# Design review: a nanobody against UPF0235 protein BHV28_11130

The target was UPF0235 protein BHV28_11130 from Tokpelaia.

Target sequence: MFYREEKDGLTLFVRLTPKAAKDTIVGVEETGDGKSHLSVRIRAVPEDGKANKALIKFLAKEMKIPASAFQLAAGATARLKQLHISGHAGEIAQRFADKLK

Starting nanobody, numbered sequentially along the chain: DVQLVESGGGLVQPGGSLRLSCAASESIFRGGLAAWYRQGPGEQRELVAVIFSNGVKDYADSVKGRFTISRDNAKNMVYLLMSNLRPEDTAVYYCNRSSRDPWGQGTQVTVSS

In silico complex, binder last:
Amino acid sequence: MFYREEKDGLTLFVRLTPKAAKDTIVGVEETGDGKSHLSVRIRAVPEDGKANKALIKFLAKEMKIPASAFQLAAGATARLKQLHISGHAGEIAQRFADKLK
Amino acid sequence: DVQLVESGGGLVQPGGSLRLSCAASESIFRGGLAAWYRQGPGEQRELVAVIFSNGVKDYADSVKGRFTISRDNAKNMVYLLMSNLRPEDTAVYYCNRSSRDPWGQGTQVTVSS
């Protein structure tokens, strides 16, 4: 599962590729242990949290969810990240799934 | 007022199969996801399978390859086909669209020799 439900929203599991040619949602990818992540490519450089901020800005725009609803819960310096998104978990998850076609 | 009625549970031997059904009020799954959850003895309720409105499916790692979620929008039904059942799958199974929404009574699945 590329996300986990929380009482007040969901935790999104993301694999971030910075310094890409364009910002894009690639799809859901499995790692070698069978765990799923949403693969996202971002143009921003990885330094000084720039890629993290750009990731949140990009996803907020694509999902039409306020950026203030997003919080980096884990992986500040890692390619594998956890984003907490406040709101109705089912509605948020559906918005991400709509981009997977 | 949302009404969810889970059925199809029972006692089954390890390696067996069961098909769970979820009857829901007409509007709960329209345009959105449907999901199955389970709660084992002394455990927290966990998300097991999800089917999105566009037909995309996802599963908990523990059930991948053994469970299949499906939906019939014309009948407002959601299903969970469980194959190769294990004792660890013993739980009360619930359908819903989110853990924040009201729960039905669930249906008991017991996997034991």
């Amino acid at each position: 599962m590329f996300y986990r439900e929380e009482k007040d929203g969901l935790t999104l599991f993301v694999r971030l590729t910075p310094k890409a040619a364009k910002d894009t949602i690639v799809g859901v990818e499995e790692t070698g242990d069978g765990k799923s992540h949403l693969s996202v490519r971002i143009r921003a450089v990885p330094e000084d949290g720039k890629a993290n901020k750009a990731l949140i800005k990009f996803l907020a725009k694509e999902m039409k969810i306020p950026a203030s609803a997003f919080q980096l819960a884990a992986g500040a310096t890692a390619r594998l990240k956890q984003l907490h998104i406040s709101g109705h978990a089912g509605e948020i998850a559906q918005r991400f799934a709509d981009k997977l076609k | 007022d949302v009404q969810l009625v889970e059925s199809g549970g029972g006692l089954v031997q390890p390696g067996g199969s069961l098909r769970l059904s979820c009857a829901a009020s007409e509007s709960i799954f329209r345009g959105g996801l449907a999901a199955w959850y389970r709660q084992g003895p002394g455990e927290q309720r966990e998300l097991v399978a999800v089917i999105f409105s566009n037909g995309v499916k996802d599963y908990a790692d523990s059930v991948k390859g053994r469970f299949t979620i499906s939906r019939d929008n014309a009948k407002n039904m959601v299903y969970l086909l469980m194959s190769n059942l294990r004792p660890e799958d013993t739980a009360v199974y619930y359908c819903n669209r989110s853990s924040r929404d009201p729960w039905g009574q669930g249906t008991q699945v017991t996997v034991s020799s």

All structures here were computer models, and every effect on binding was predicted from them rather than measured.

## CDR1 and the target helix

Design 1 changed Gly32 to Tyr and Leu33 to Pro in the binder's CDR1, and its predicted grip on the target was tighter than before. Gly32 had only grazed target Gln94, whereas Tyr32 lay against target Glu91 and hydrogen-bonded to it. Pro33 gave up leucine's backbone hydrogen bond to target Gln94 but rested against that residue and Gly90. The added tyrosine contact or a stiffer loop could explain the gain. Both substitutions were carried forward as the running best.

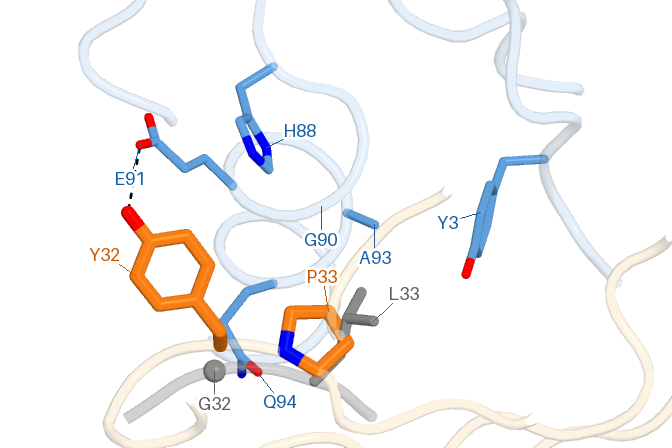
Gly32 to Tyr and Leu33 to Pro near target Gly90, Glu91 and Gln94, with old side chains gray, new ones orange and target residues blue. The close-ups each come from a single predicted structure, whose polar contacts are dashed; the description keeps to bonds found in a majority of the models.

## CDR2 and the neighboring loops

Design 2 combined Val50 to Met in CDR2 with Arg100 to Gln in CDR3. With these installed, the binder was predicted to be far inferior to the running best. Val50 had touched target Met1, and Arg100 target His88. The variant could not be placed reliably, so there were no new contacts to explain the loss.

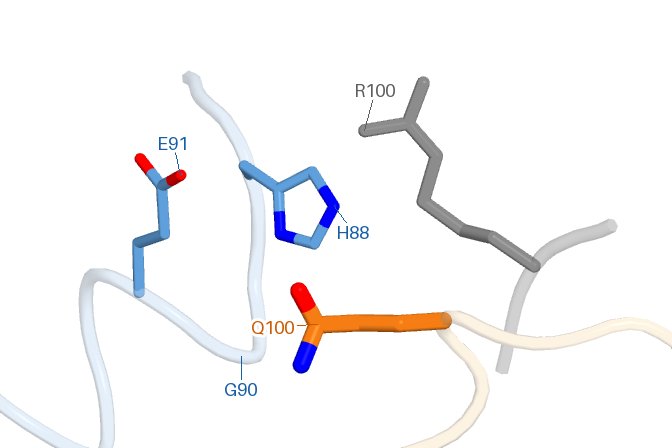
Arg100 to Gln beside target His88, Gly90 and Glu91.

Design 3 changed Phe52 to Thr and Ser53 to Tyr in CDR2, and its computed binding outlook was strongly negative. Phe52 had spanned target Tyr3, Ala93, Gln94 and Ala97, while Ser53 hydrogen-bonded to target Gln94 through both backbone and side chain. No dependable complex emerged. Threonine probably could not cover the ring's patch, and tyrosine may have crowded the helix.

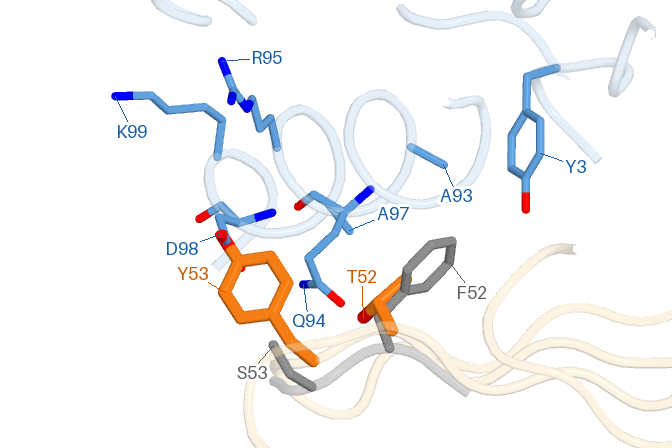
Phe52 to Thr and Ser53 to Tyr, overlaid on the earlier pose, with target Tyr3, Ala93, Gln94 and Ala97.

In design 4, Ser53 to Ala in CDR2 and Ser98 to Gln in CDR3 were predicted to be very detrimental to binding. The binder's placement became uncertain. Alanine lacked the hydroxyl that had bonded to target Gln94, and glutamine may have been too long where Ser98 had skimmed target Glu5, His88 and Gly90.

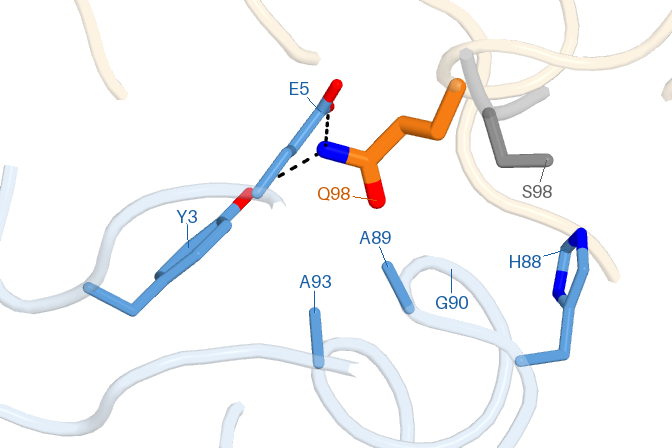
Ser98 to Gln among target Glu5, His88 and Gly90.

Design 5 paired Pro33 to Asn in CDR1 with Val56 to Asp in CDR2, and its modelled grip was much looser. Pro33 had sat against target Gly90 and Gln94, and Val56 against target Lys101. Making both nonpolar side chains polar may have cost those contacts, although no trustworthy structure showed it.

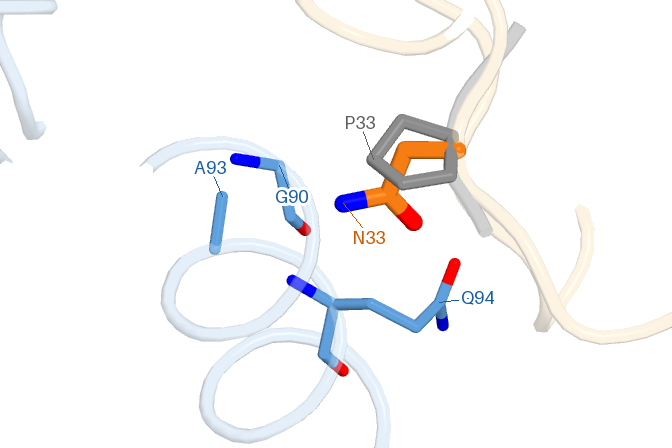
Pro33 to Asn, overlaid on the earlier pose, with target Gly90, Ala93 and Gln94.

With Phe52 to Leu and Tyr59 to Leu installed in CDR2, design 6 was expected to be a far inferior binder. Leu52 left the phenylalanine's patch and merely brushed target Leu100, while Leu59 lost tyrosine's faint contact with target Met1. The binder shifted, parting its Tyr32 from target Glu91 and its Pro33 from target Gly90. This suggested that the Phe52 ring helped position CDR1 too.

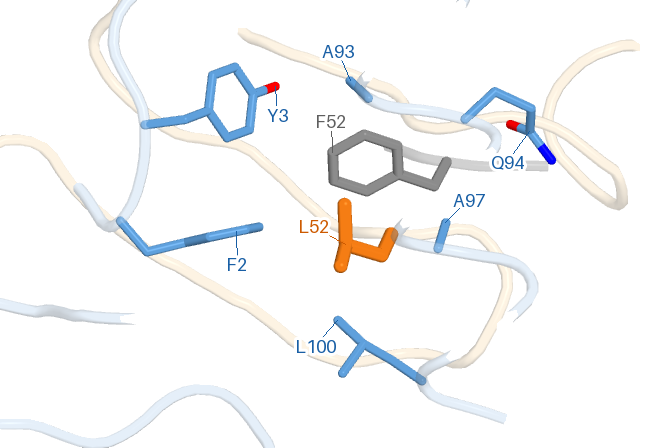
Phe52 to Leu with target Tyr3, Ala93, Gln94, Ala97 and Leu100.

## CDR3 and the flanks of the helix site

Design 7 changed Arg97 to Trp and Ser98 to Gly in CDR3, and its predicted binding outlook was sharply negative. Arg97 had made no lasting target contact and Ser98 only light ones, so the contacts did not explain why the variant had no well-defined placement. The loop's shape may have changed.

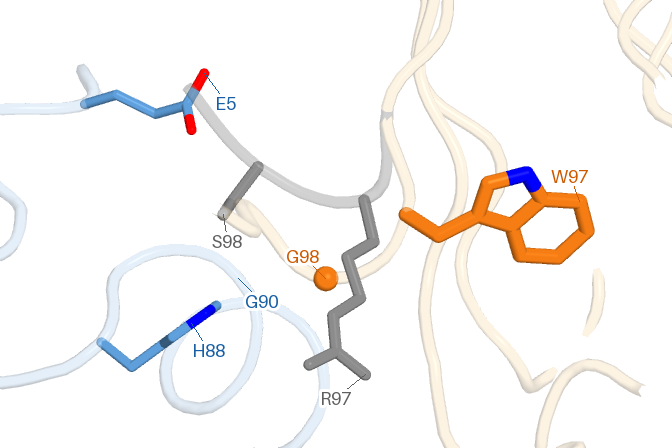
Arg97 to Trp and Ser98 to Gly, overlaid on the earlier pose, with target Glu5, His88 and Gly90.

In design 8, Val56 to Ile in CDR2 and Ser99 to Ile in CDR3 were predicted to benefit binding. Ile56 kept valine's contact with target Lys101 and also reached target Leu100. Where Ser99 had hardly met target Glu5, Ile99 lay along Glu5 and Glu6 and made a backbone hydrogen bond to Glu5. Elsewhere, binder Asp58 gained a hydrogen bond to the target's Met1 backbone and binder Asp101 gained one to target His88, while binder Tyr32 lost its bond to target Glu91. The larger side chains plausibly buried more surface, though neither was tested alone. This became the running best.

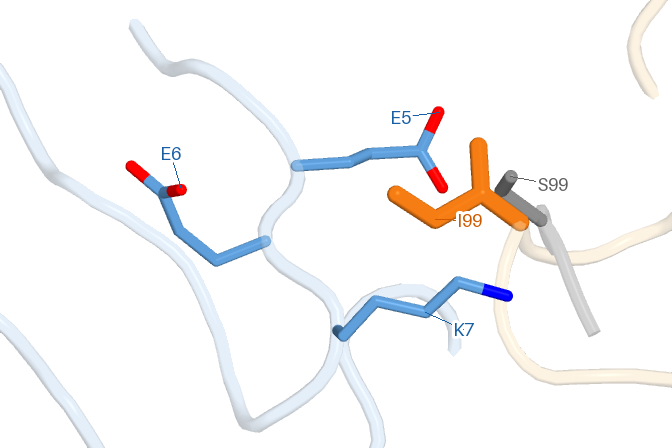
Ser99 to Ile beside target Glu5, Glu6 and Lys7.

Design 9 changed Tyr32 to Asp in CDR1 and Phe52 to Val in CDR2, and its predicted grip was far looser. Tyr32 had leaned on target His88 and Glu91, and Phe52 had bridged target Tyr3 and the helix. No reliable arrangement was found. Aspartate may have repelled target Glu91, and valine was probably too short to form the bridge.

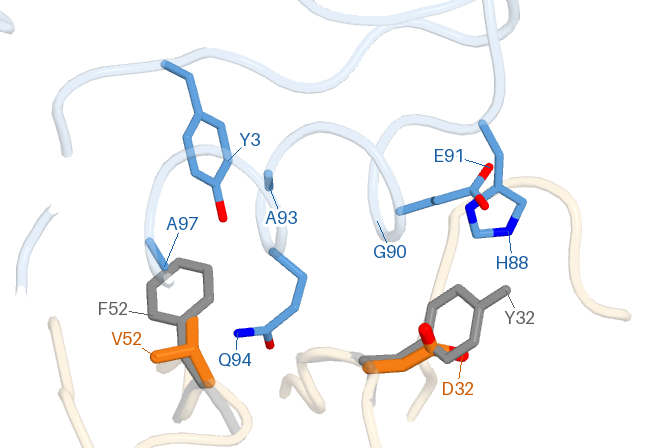
Tyr32 to Asp and Phe52 to Val, overlaid on the earlier pose, with target Tyr3, His88, Glu91 and Gln94.

With Ile99 to Ser and Arg100 to Lys in CDR3, design 10 was predicted to be a roughly equivalent binder. Ser99 let go of target Glu5 and Glu6. Lys100 stayed against target His88 but lacked arginine's hydrogen bond to the target's Gly87 backbone, and the bonds recently gained by binder Asp58 and Asp101 disappeared. Framework contacts may have compensated, as binder Leu47 met target Tyr3 and Glu5, and binder Lys64 bonded to target Ser36. Design 8 remained the running best.

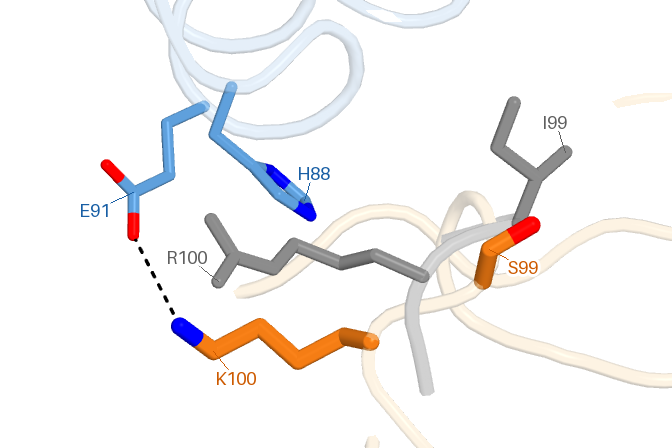
Ile99 to Ser and Arg100 to Lys, with the old binder overlaid on the new pose, near target His88 and Glu91.

Design 11 paired Ile56 to Gln in CDR2 with Arg97 to Tyr in CDR3, and its computed binding outlook was strongly negative. Its position on the target was unresolved. Glutamine may have suited target Leu100 and Lys101 less well than isoleucine, or tyrosine may have fitted poorly where Arg97 had lightly touched target His88 and Gly90.

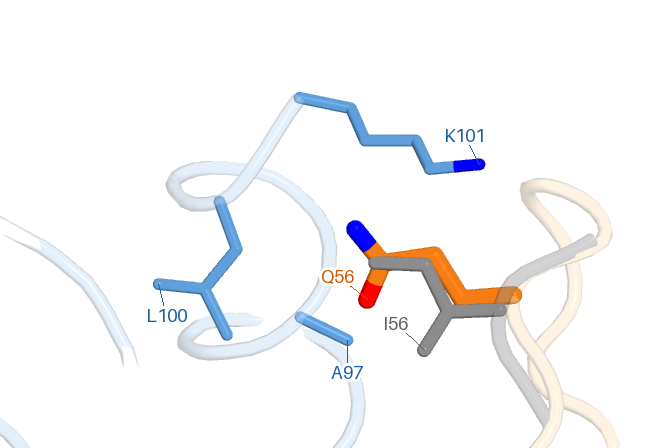
Ile56 to Gln near target Ala97, Leu100 and Lys101.

## Around target Gln94 and Glu5

In design 12, Pro33 to Ser in CDR1 and Ser53 to Asn in CDR2 were predicted to be highly detrimental to binding. Ser33 lost proline's contact with target Gly90 and scarcely reached target Gln94. Asn53 lay against Gln94 and kept the backbone hydrogen bond, but not the side-chain one. Binder Asn54 gained a bond to the target's Leu100 backbone, apparently too little to offset the poorer fit around target Gln94.

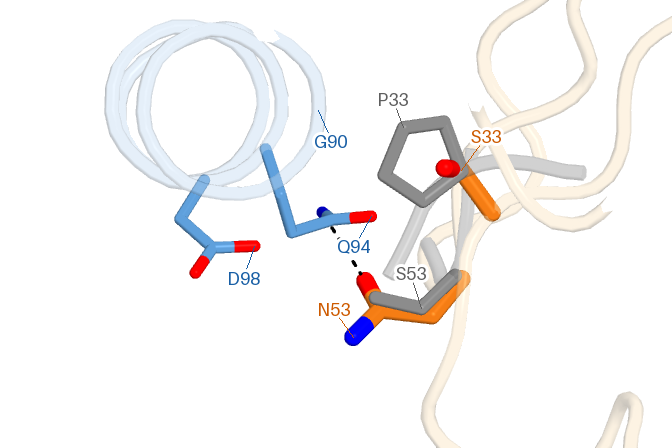
Pro33 to Ser and Ser53 to Asn with target Gly90, Gln94 and Asp98.

Design 13 changed Ile99 to Glu and Arg100 to Ser in CDR3, and its modelled grip was looser. Glu99 replaced isoleucine's contacts with a negative charge close to target Glu5, a likely source of repulsion. Ser100 hydrogen-bonded to target His88 in place of arginine's bond to target Gly87. Binder Pro33 also came off target Gln94, and binder Asp58 and Asp101 lost their bonds to target Met1 and His88.

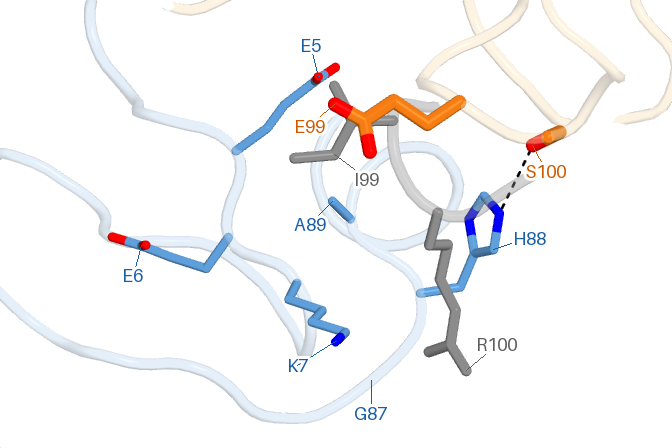
Ile99 to Glu and Arg100 to Ser near target Glu5, Glu6, Gly87 and His88.

With Tyr32 to Arg in CDR1 and Phe52 to Ala in CDR2, design 14 was expected to be a much inferior binder. Arginine could in principle have paired with target Glu91, but no credible complex was obtained. Removing both aromatic rings probably uncovered too much of the target, from His88 to Ala97 and across to Tyr3.

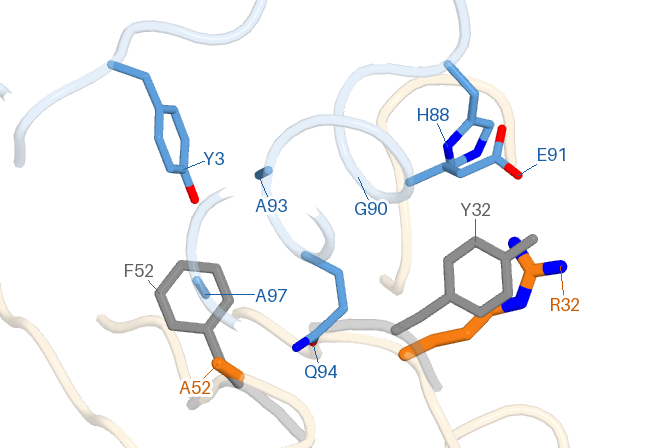
Tyr32 to Arg and Phe52 to Ala, overlaid on the earlier pose, with target Tyr3, His88, Glu91 and Ala97.

Design 15 combined Pro33 to Gly in CDR1 with Ile99 to Leu in CDR3, and its predicted binding outlook was very poor. The binding geometry was left in doubt. Glycine removed the ring that had met target Gly90 and Gln94 and may have loosened the loop, while leucine's different branching may have fitted target Glu5 and Glu6 less well.

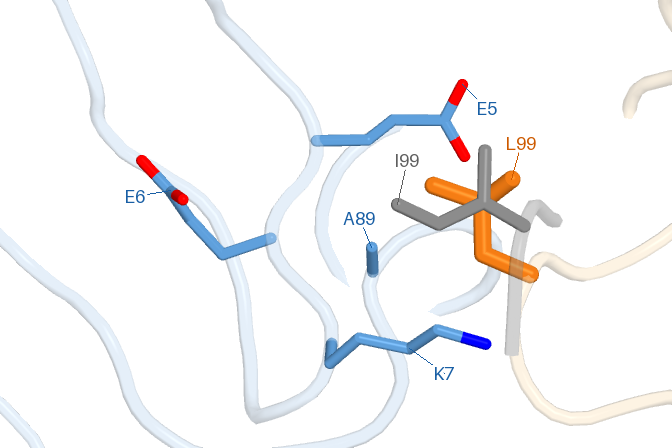
Ile99 to Leu, overlaid on the earlier pose, with target Glu5, Glu6 and Lys7.

## Target His88 and the amino-terminal segment

In design 16, Asp58 to Ile in CDR2 and Arg100 to Gly in CDR3 were predicted to harm binding severely. Asp58 had rested on target Met1 and bonded to its backbone, a bond that isoleucine's side chain could not make. Glycine removed the side chain that had reached target Gly87 and His88. Either loss could have contributed, and the modelled complex was too uncertain to tell.

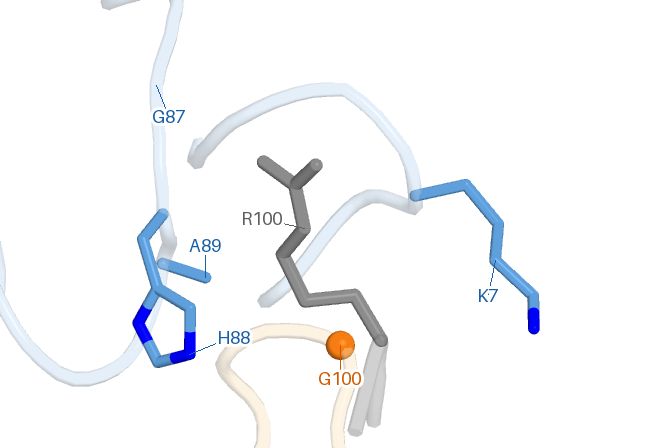
Arg100 to Gly, overlaid on the earlier pose, with target Lys7, Gly87 and His88.

Design 17 changed Lys57 to Thr in CDR2 and Arg100 to Ser in CDR3, and its predicted grip was tighter. Neither residue at position 57 consistently touched the target, and Ser100 traded arginine's contacts for glancing ones with target Lys7 and His88. The contacts therefore did not explain the gain, though removing a positive charge near target Lys7 may have helped. Because design 13 also carried Ser100, Glu99 now looked the likelier cause of that loss. Thr57 and Ser100 both entered the running best.

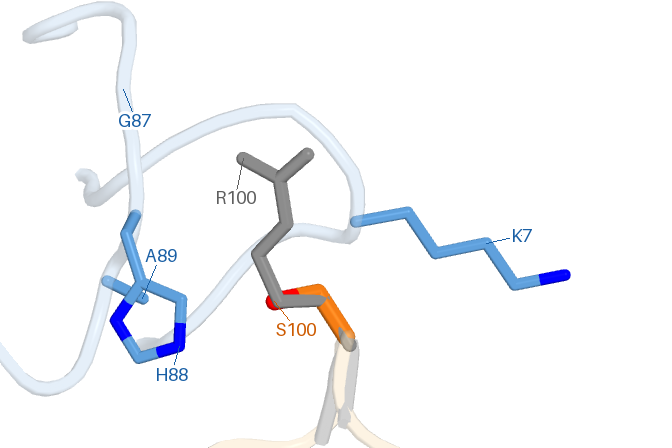
Arg100 to Ser beside target Lys7, Gly87 and His88.

With Phe52 to Leu in CDR2 and Ser100 to His in CDR3, design 18 was predicted to be a far inferior binder. It found no convincing position on the target. Histidine added bulk near target Lys7 and His88, but the substitution shared with design 6 suggested that leucine could not replace the flat ring against target Tyr3 and the helix.

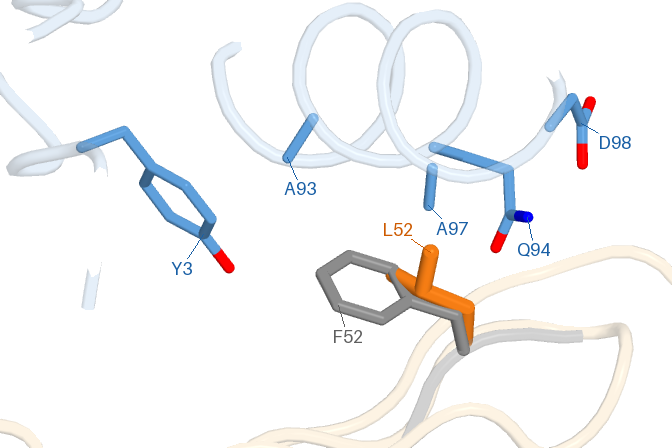
Phe52 to Leu, overlaid on the earlier pose, with target Tyr3, Ala93, Gln94 and Ala97.

Design 19 paired Phe52 to Thr in CDR2 with Ile99 to Lys in CDR3, and its computed binding outlook was strongly negative. No dependable structure resulted. Lysine might have been attracted to target Glu5 and Glu6, but any such benefit apparently fell short of replacing the isoleucine and phenylalanine contacts.

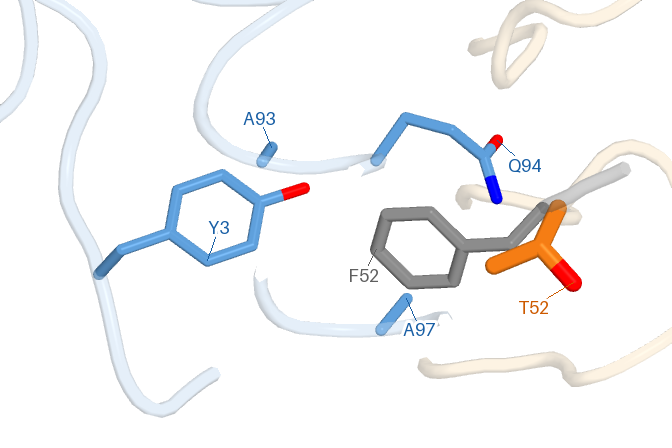
Phe52 to Thr, overlaid on the earlier pose, with target Tyr3, Ala93, Gln94 and Ala97.

## The whole interface

Design 17 was the best overall, with a confidently modelled interface and far better predicted binding than the start. It carried Gly32 to Tyr, Leu33 to Pro, Val56 to Ile, Lys57 to Thr, Ser99 to Ile and Arg100 to Ser.

Final sequence: DVQLVESGGGLVQPGGSLRLSCAASESIFRGYPAAWYRQGPGEQRELVAVIFSNGITDYADSVKGRFTISRDNAKNMVYLLMSNLRPEDTAVYYCNRSISDPWGQGTQVTVSS

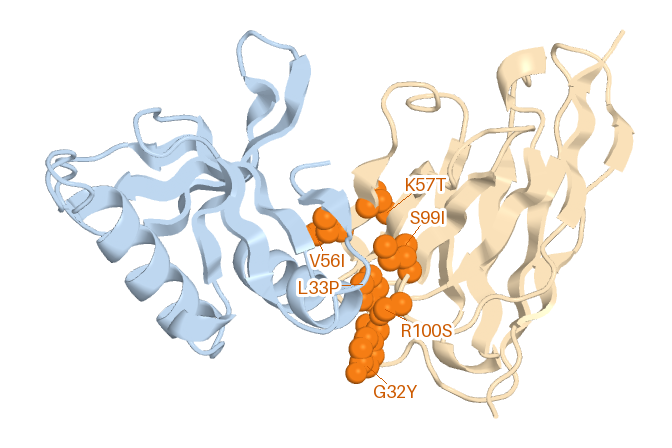
The final complex, with the target pale blue, the binder pale orange and side chains that differ from the start as orange spheres.

The predictions favored a binder fitted closely to the target helix from Gly90 to Ala97. That meant an aromatic Phe52 bridging to target Tyr3, a small hydroxyl-bearing Ser53 bonding to target Gln94, and a rigid Pro33 with Tyr32 beside it against target His88 and Glu91. Every design that replaced one of these four fared far worse, although substitutions always came in pairs and no single effect was isolated.

Around that core, the predictions favored a nonpolar side chain at binder position 56 against target Leu100. In CDR3 they favored Ile99 along target Glu5 and Glu6, followed by a small Ser100, though Ser99 with Lys100 had roughly matched Ile99 with Arg100. The final model also used binder Leu47, Val50 and Asp58 around target Met1, hydrogen bonds from binder Tyr37, Asn54 and Asp101 to target Glu5, the Ala97 backbone and His88 respectively, and a salt bridge from binder Lys64 to target Glu30.

The predictions argued against smaller, nonaromatic side chains at binder position 52, polar residues or glycine at 33, polar residues at 56, bulky aromatics at 97, and a negative charge at 99 facing the target's glutamates.